Scientist: The target is a tetratricopeptide repeat protein from Betaproteobacteria, possibly a single domain of it: MLVASTLLTPSLLHAEAVSSTASFADMTAPLEIVVDRDITRVAAAKRLARLHAETGNWAEALRVLERSAPHARKDAEYQGFAGTVLRQLKRSTEAAEAYRRAIALKPDDGRWWVGLGLALEDAGKRKEATQAFTAAREREQTLPPALRKLAEKRGR

The starting design is a 90-residue minibinder: DEEEEEEKEEVKKLIDEIISEIYYLIAYLYMQILKASEEEKKRLEKLIEEYKKFGKNTLKEILDKHGIDSEETLKNFLEKADEYKNIRVN

This is the structural model for those sequences.
């Protein structure tokens, strides 16, 4: 089926086009323009939100994700990342809801089950959190080692 | 049929990923033009045309492969790409 392999080609062209001295602002400003001019560019919005998150600007990341949310309802990674951002902002119940939306779209991706467990723990819902970590453990092949260990430890 | 609709949704996501990346590169290049010498401006403008051509050809190939009419999508892609020419720094 279709794969994202063609994205490697645009990424190579991007590397060739970008100055070796480009600053964070030089890289984020054009992406902000793309999203501002066309909020339906979900991939651009995701990338912009990730850039904000990588520099600790969680509130900015959330603002980007909220603006494009109506156009990303079927994007599991978008929903799961929104959950991560909300959790960093200490909005635990909203984070759990976002992770559940990601799970509804891609139930076999253990990452969102780990995220749900963490959000439920933050919200004080320990039994539900354990259930989510158990579900993540059942999908451990989708998890990087650190998340796998977390799911094993807390899914008991 | 539902398999055909799911395939179309996957294609739409791929199209969005490609358009988003190309627009990002084109916007970046137009911003570089604002502070470029005349010689560099010509080089950057040529590079922008190459990205537009690459984007057009890639989008057409994907849409043709999946039996989706490409005319409107390609026209909109090129028109929107040209609108980044009016970027101002502020």
């Amino acid at each position: 089926m279709l794969v994202a392999s063609t994205l490697l080609t645009p990424s190579l062209l991007h590397a060739e086009a970008v100055s070796s001295t480009a600053s964070f602002a030089d890289m984020t400003a054009p992406l902000e323009i793309v999203v501002d001019r066309d909020i339906t560019r979900v991939a651009a919005a995701k990338r912009l939100a990730r850039l904000h998150a990588e520099t600790g600007n969680w509130a900015e990341a959330l603002r980007v994700l909220e603006r494009s949310a109506p156009h990303a309802r079927k994007d599991a990674e978008y929903q799961g990342f929104a959950g991560t951002v909300l959790r960093q902002l200490k909005r635990s119940t909203e984070a759990a809801e976002a992770y559940r939306r990601a799970i509804a779209l891609k139930p076999d991706d253990g990452r969102w089950w780990v995220g749900l467990g963490l959000a439920l723990e933050d919200a004080g819902k320990r039994k539900e959190a354990t259930q989510a970590f158990t579900a993540a453990r059942e999908r451990e092949q989708t998890l990087p080692p650190a998340l796998r260990k977390l799911a094993e430890k807390r899914g008991r | 049929d539902e398999e055909e609709e799911e395939e179309k949704e996957e294609v739409k996501k791929l199209i969005d990923e490609i358009i988003s990346e190309i627009y990002y590169l084109i916007a970046y290049l137009y911003m570089q033009i604002l502070k470029a010498s005349e010689e560099e401006k010509k080089r950057l403008e040529k590079l922008i045309e190459e990205y537009k051509k690459f984007g057009k050809n890639t989008l057409k190939e994907i849409l043709d492969k999946h039996g989706i009419d490409s005319e409107e999508t390609l026209k909109n892609f090129l028109e929107k790409a040209d609108e980044y020419k009016n970027i101002r720094v502020n």

Where do they meet?

Colleague: Every structure and binding effect here is computed, not measured. The binder's first helix lies across a nonpolar target patch around Met27, Pro30, Leu31 and Val34, flanked by the target's Arg41 and Arg47. Its second helix reaches target Leu13, and its third meets target Ile33 and Arg37. Each candidate is compared with the incumbent, the best design so far.

Scientist: True or false: K13Q, S20W and Y23W together strengthen predicted binding.

Colleague: False; predicted binding gets far weaker, with no reliable pose. Binder Ser20 nestles against target Ala43 and Ala44, hydrogen-bonding to the latter's backbone, so tryptophan may not fit. But binder Tyr23, against target Val34 and Arg41, also grows, and the peripheral Lys13 loses its charge, so the cause is unresolved.

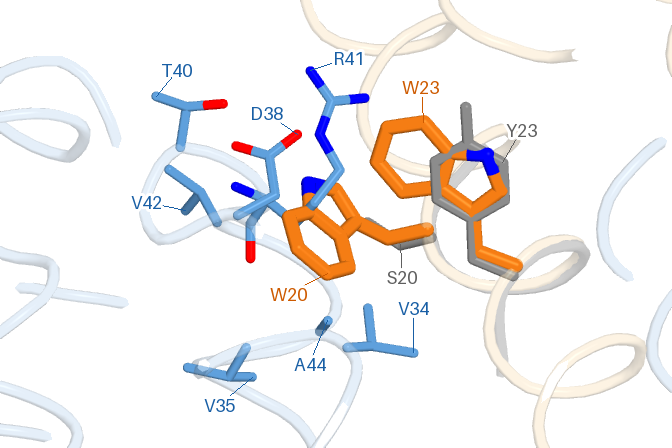
S20W and Y23W overlaid on the incumbent's pose near target Val34, Arg41 and Ala44, with old side chains gray, new ones orange and target residues blue. Only one of the repeated predictions is pictured each time, with dashes for its possible hydrogen bonds; some don't hold up in repeat predictions, and the text doesn't count them.

Scientist: Does E83Q give better predicted affinity than the incumbent has?

Colleague: No, far poorer; the binder has no dependable placement. Its Glu83 hydrogen-bonds to target Arg37 through the backbone, which glutamine retains. Losing negative charge near arginine might matter, but the contacts don't explain it.

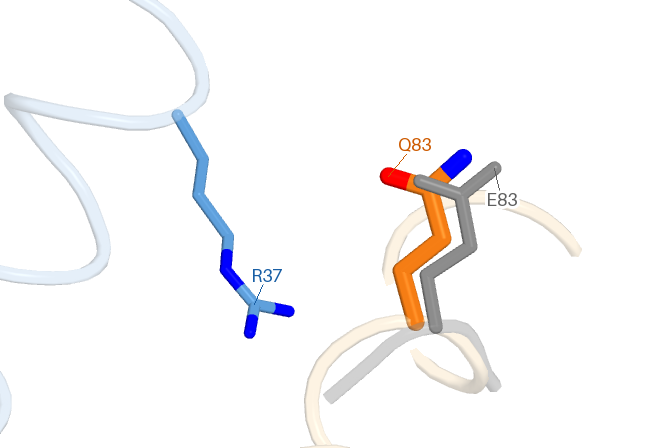
E83Q overlaid on the incumbent's pose beside target Arg37.

Scientist: Is the binder better or worse with D16E?

Colleague: Much worse, by prediction, and its position becomes uncertain. Binder Asp16 forms a salt bridge with target Arg41 and hydrogen-bonds to the backbone of Val42 and Ala43. Glutamate keeps the charge, but its extra methylene probably pushes the carboxylate beyond that arrangement.

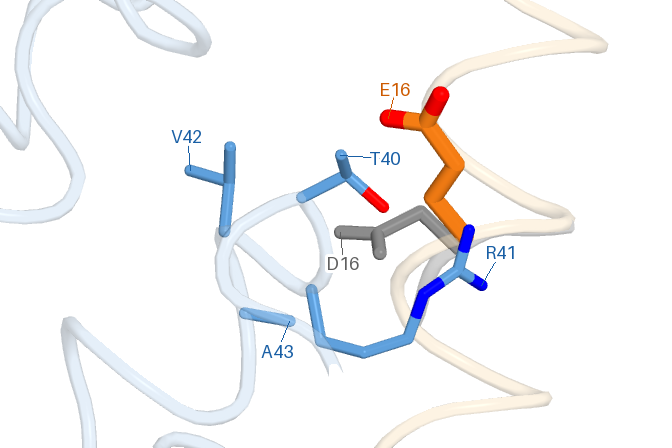
D16E overlaid on the incumbent's pose near target Arg41, Val42 and Ala43.

Scientist: Would E7P, E9W and E21A be a step backward?

Colleague: Yes, predicted binding worsens sharply, leaving no convincing complex. Alanine removes binder Glu21's salt bridge to target Arg47. Proline could also distort the first helix, and tryptophan adds bulk where Glu9 grazes target Lys74. Any of them could contribute.

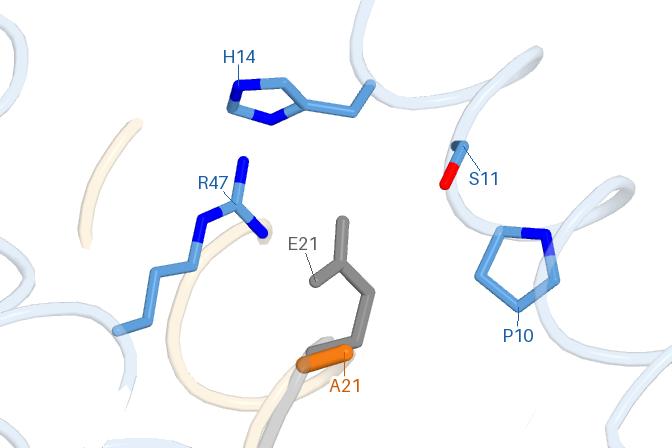
E21A overlaid on the incumbent's pose near target His14 and Arg47.

Scientist: Would V11T, I19M and L25Q disrupt binding?

Colleague: Yes, severely in the prediction, which finds no settled pose. Binder Ile19 leans on target Arg41, Leu25 brushes target His14, and Val11 has no lasting target contact. Two nonpolar side chains turn polar, which might unsettle the binder's own fold.

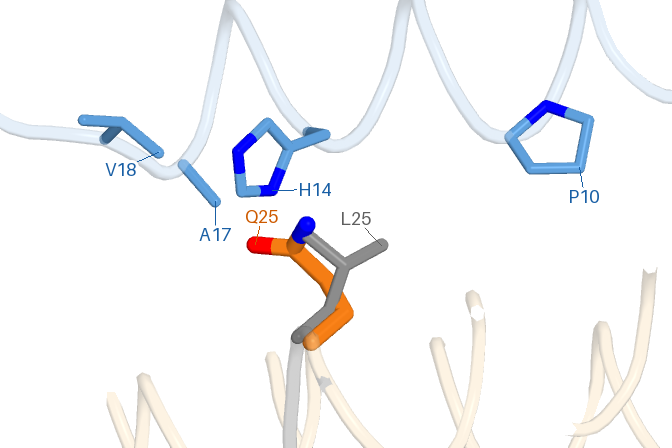
L25Q overlaid on the incumbent's pose near target His14, Ala17 and Val18.

Scientist: How would E9N, S20H and L29V change the interaction?

Colleague: They are predicted to weaken it greatly, with no clear docking. Binder Glu9 loses its charge, and Leu29, against target Ala17, shortens. A ring again replaces the binder's small Ser20, which suggests crowding at target Ala43 and Ala44 without isolating it.

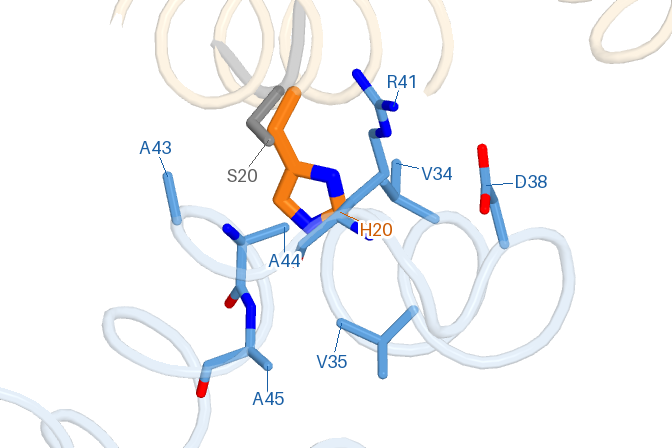
S20H overlaid on the incumbent's pose near target Arg41, Ala43 and Ala44.

Scientist: True or false: Y23F, L25E and M31R strengthen binding.

Colleague: False; computed binding falls steeply and the pose becomes unreliable. Binder Met31 covers target Ala29 and Pro30, a nonpolar surface that may suit arginine poorly. Binder Leu25 also gains a charge and Tyr23 loses its hydroxyl, so the effects can't be separated.

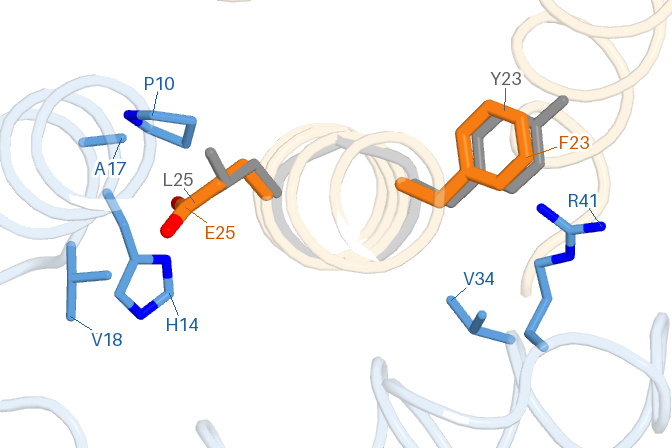
L25E and Y23F overlaid on the incumbent's pose near target His14, Val34 and Arg41.

Scientist: Do V11R, E21V and Y28Q give better affinity?

Colleague: No, far poorer predicted affinity, without a trustworthy pose. Binder Tyr28 rests against target Ala17, Val18 and Pro30 and hydrogen-bonds to Ser19's backbone. Glutamine lacks that broad ring. The salt bridge to target Arg47 also goes, while arginine replaces a binder valine outside the interface.

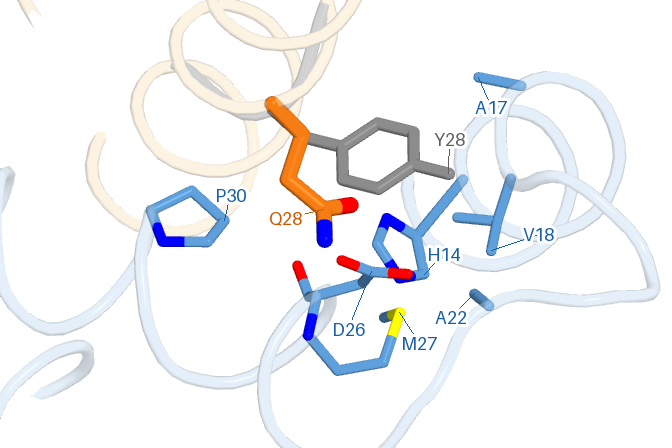
Y28Q overlaid on the incumbent's pose near target Ala17, Val18 and Pro30.

Scientist: Does E7L make a better or a worse binder?

Colleague: A much worse one in the prediction, with no definite placement. Binder Glu7 has no persistent contact with the target, so the interface offers no explanation.

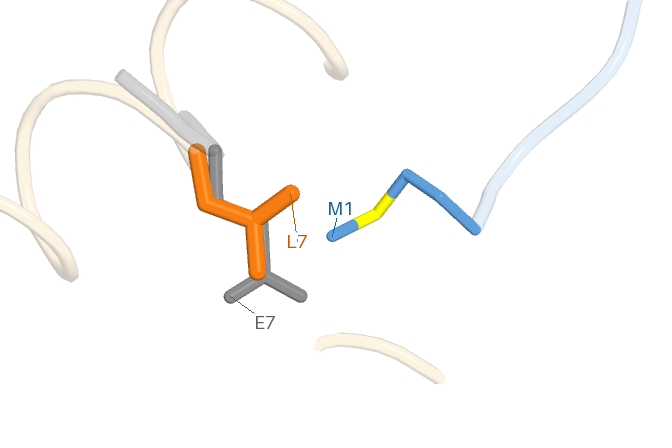
E7L overlaid on the incumbent's pose near target Met1.

Scientist: Would E7M, K35N and H66E be a step backward?

Colleague: No, the prediction is more like standing still. Binder positions 7 and 66 stay off the interface, and Asn35 gives up lysine's faint touch on target Asp26. Binder Tyr24 and Tyr28 lose their hydrogen bonds to the target backbone, so those may be dispensable. Position 7 evidently needn't be acidic here. The starting design remains the incumbent.

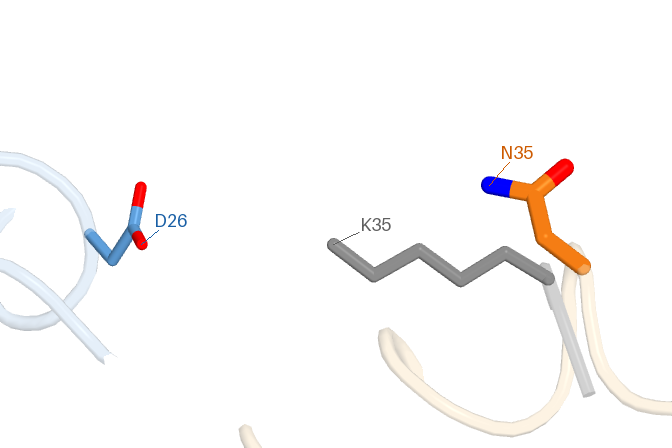
K35N beside target Asp26.

Scientist: Would Y24F, Y28K and E83Q disrupt binding?

Colleague: Yes, predicted binding is badly disrupted, with no credible pose. Binder Tyr24 loses the hydroxyl that can bond to target Met27's backbone, and lysine replaces the ring beside target Val18 and Pro30. E83Q does comparable damage alone, so this says little about the other two.

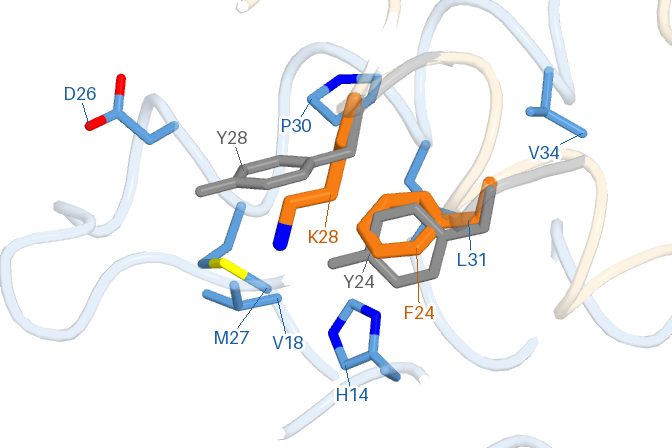
Y28K and Y24F overlaid on the incumbent's pose near target Val18, Met27 and Pro30.

Scientist: How would Y24H change the interaction?

Colleague: It would weaken it drastically, according to the prediction, leaving the pose undetermined. Binder Tyr24 sits among target Met27, Pro30, Leu31 and Arg47. Histidine is smaller and more polar, and probably covers this largely nonpolar surface poorly.

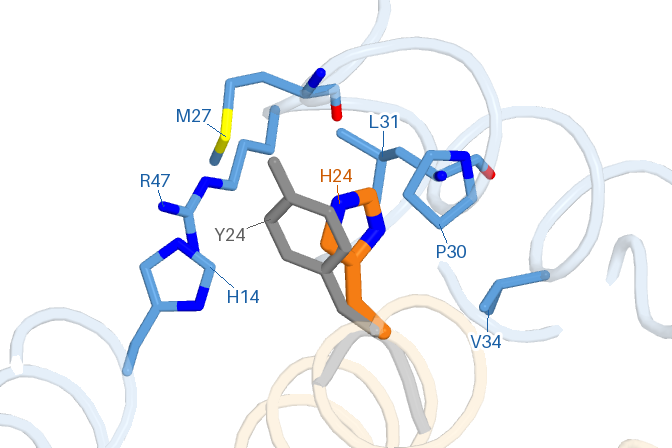
Y24H overlaid on the incumbent's pose near target Met27, Pro30, Leu31 and Arg47.

Scientist: True or false: E9T, L14Y and N86Y strengthen binding.

Colleague: False; modelled binding is far weaker, and no firm pose emerges. Binder Asn86 hydrogen-bonds to target Arg37, which a bulky tyrosine may not reproduce. Binder Glu9 and Leu14 only skim target Lys74 and Val3, respectively, but their edits can't be cleared.

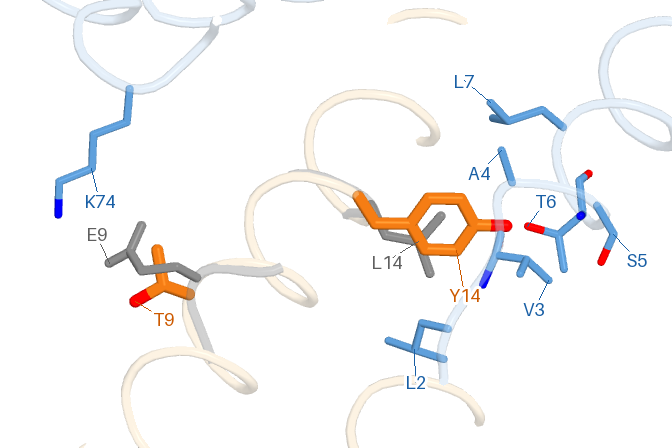
L14Y and E9T overlaid on the incumbent's pose near target Val3 and Lys74.

Scientist: Does F54Y give better affinity than the incumbent has?

Colleague: Yes, better predicted affinity. Binder Phe54 contacts target Leu13, whereas tyrosine also reaches Leu8, Thr9 and Pro10. The added hydroxyl forms no evident hydrogen bond, so broader coverage is the likelier reason. Elsewhere, binder Lys13 settles against target Asp75, and Tyr24 loses its bond to target Met27. This candidate becomes the incumbent.

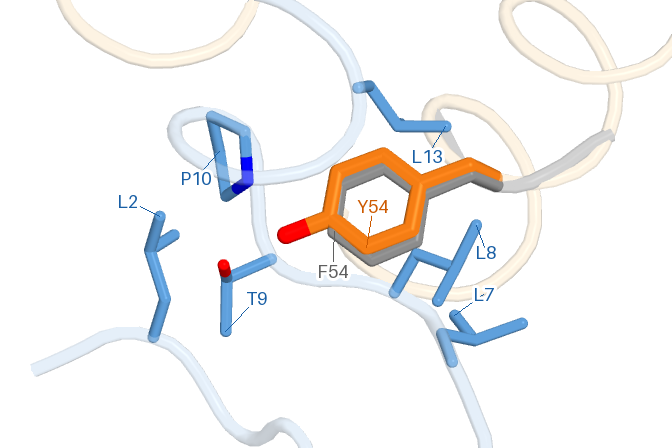
F54Y near target Leu8, Thr9, Pro10 and Leu13.

Scientist: Better or worse with I19V, Y24W and Y51Q?

Colleague: Neither; predicted binding stays comparable. Binder Val19 still meets target Arg41. Trp24 keeps most of tyrosine's contacts and hydrogen-bonds to target Met27's backbone. Gln51, however, loses tyrosine's contact with target Ala17 and its bond to Leu13's backbone. Binder Tyr28 gains target Met27, while Lys13 slips from target Asp75 and Tyr54 from target Leu8. Gains and losses may cancel, and the incumbent stays.

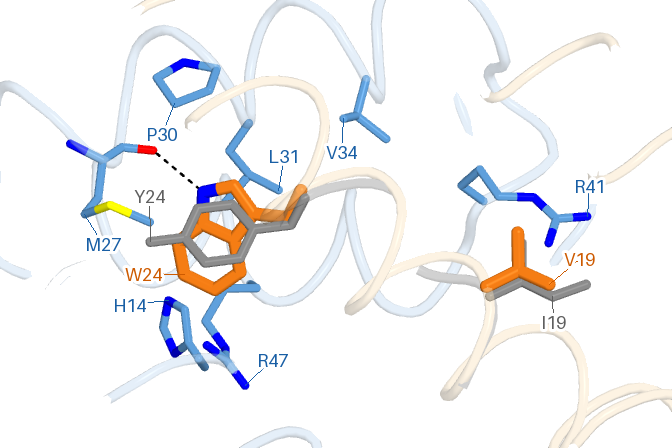
Y24W and I19V near target Met27, Pro30, Leu31 and Arg41.

Scientist: Would L47E be a step backward?

Colleague: Yes, predicted binding worsens. Neither leucine nor glutamate at binder position 47 keeps contact with the target, so contacts don't account for it. A charge there might disturb how the binder's helices fit together.

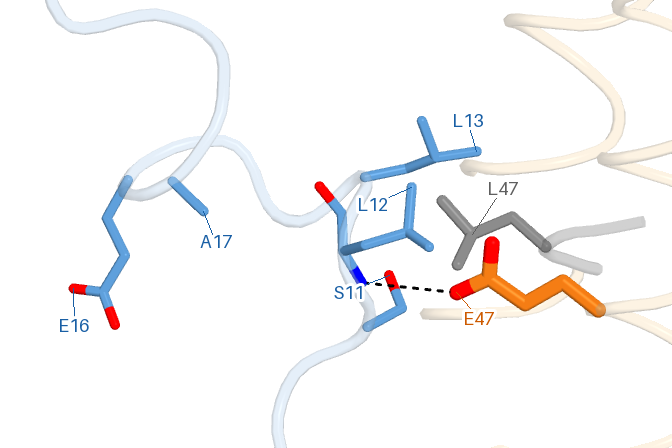
L47E near target Leu12, Leu13 and Glu16.

Scientist: Would Y28S disrupt binding?

Colleague: Yes, heavily; the prediction can no longer place the binder with confidence. In the incumbent, Tyr28 spans target Val18 and Pro30 and bonds to Ser19's backbone. Serine has a hydroxyl but little reach or surface, so the missing ring probably matters. That also fits the candidates with glutamine or lysine here.

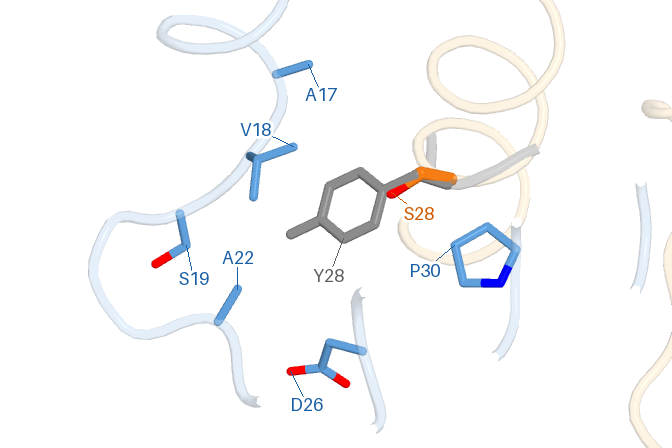
Y28S overlaid on the incumbent's pose near target Val18, Ser19 and Pro30.

Scientist: How would K13M, Y24F and I26V change the interaction?

Colleague: They are predicted to strengthen it. Binder Met13 stays against target Asp75 but drops lysine's hydrogen bond to target Lys74's backbone. Phe24 loses target His14 yet keeps Met27, Pro30, Leu31 and Arg47, so the hydroxyl looks unnecessary. Binder position 26 remains off the interface. The contacts don't explain the gain, and no single edit earns the credit. All three carry forward.

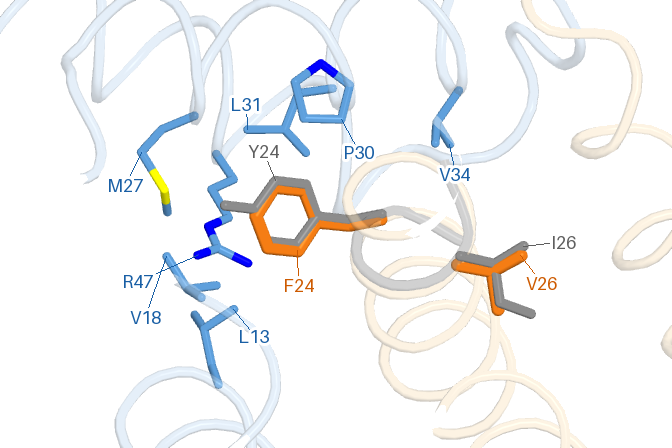
Y24F and I26V near target Met27, Pro30, Leu31 and Arg47.

Scientist: Which design is best overall?

Colleague: That one, carrying K13M, Y24F, I26V and F54Y. It has a confidently modelled interface and better predicted binding than the start: DEEEEEEKEEVKMLIDEIISEIYFLVAYLYMQILKASEEEKKRLEKLIEEYKKYGKNTLKEILDKHGIDSEETLKNFLEKADEYKNIRVN

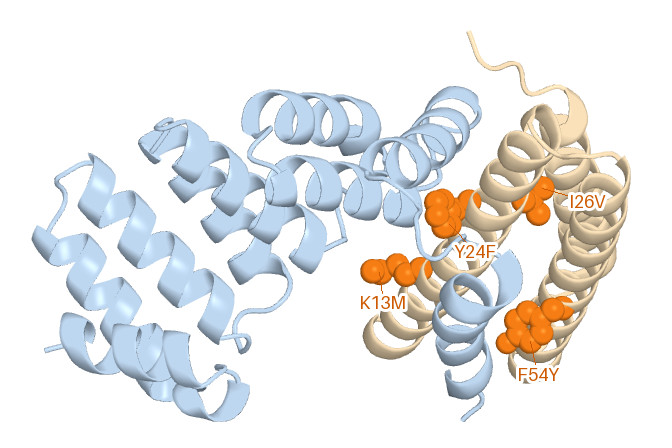
The final complex, with the target pale blue, the binder pale orange and side chains that differ from the start as orange spheres.

Scientist: So what does this target want from a binder?

Colleague: The predictions favor large aromatic rings over the target's nonpolar patch. Binder position 24, facing target Met27, Pro30 and Leu31, takes phenylalanine, tyrosine or tryptophan. Position 28 favors keeping tyrosine against target Val18 and Pro30, and at 54 tyrosine beats phenylalanine, reaching target Leu8.

Around that patch, they favor the short Asp16 at target Arg41 and Glu83 near target Arg37. A small Ser20, acidic Glu21, aromatic Tyr23, nonpolar Met31 and polar Asn86 also look worth keeping in the binder, though their edits come only in combinations. Binder Tyr84 and Ile87 cover target Ile33 but are untested.

They disfavor lengthening Asp16, neutralizing Glu83, and putting histidine at 24 or serine at 28. Even binder positions off the interface need care, since E7L and L47E both lower predicted binding.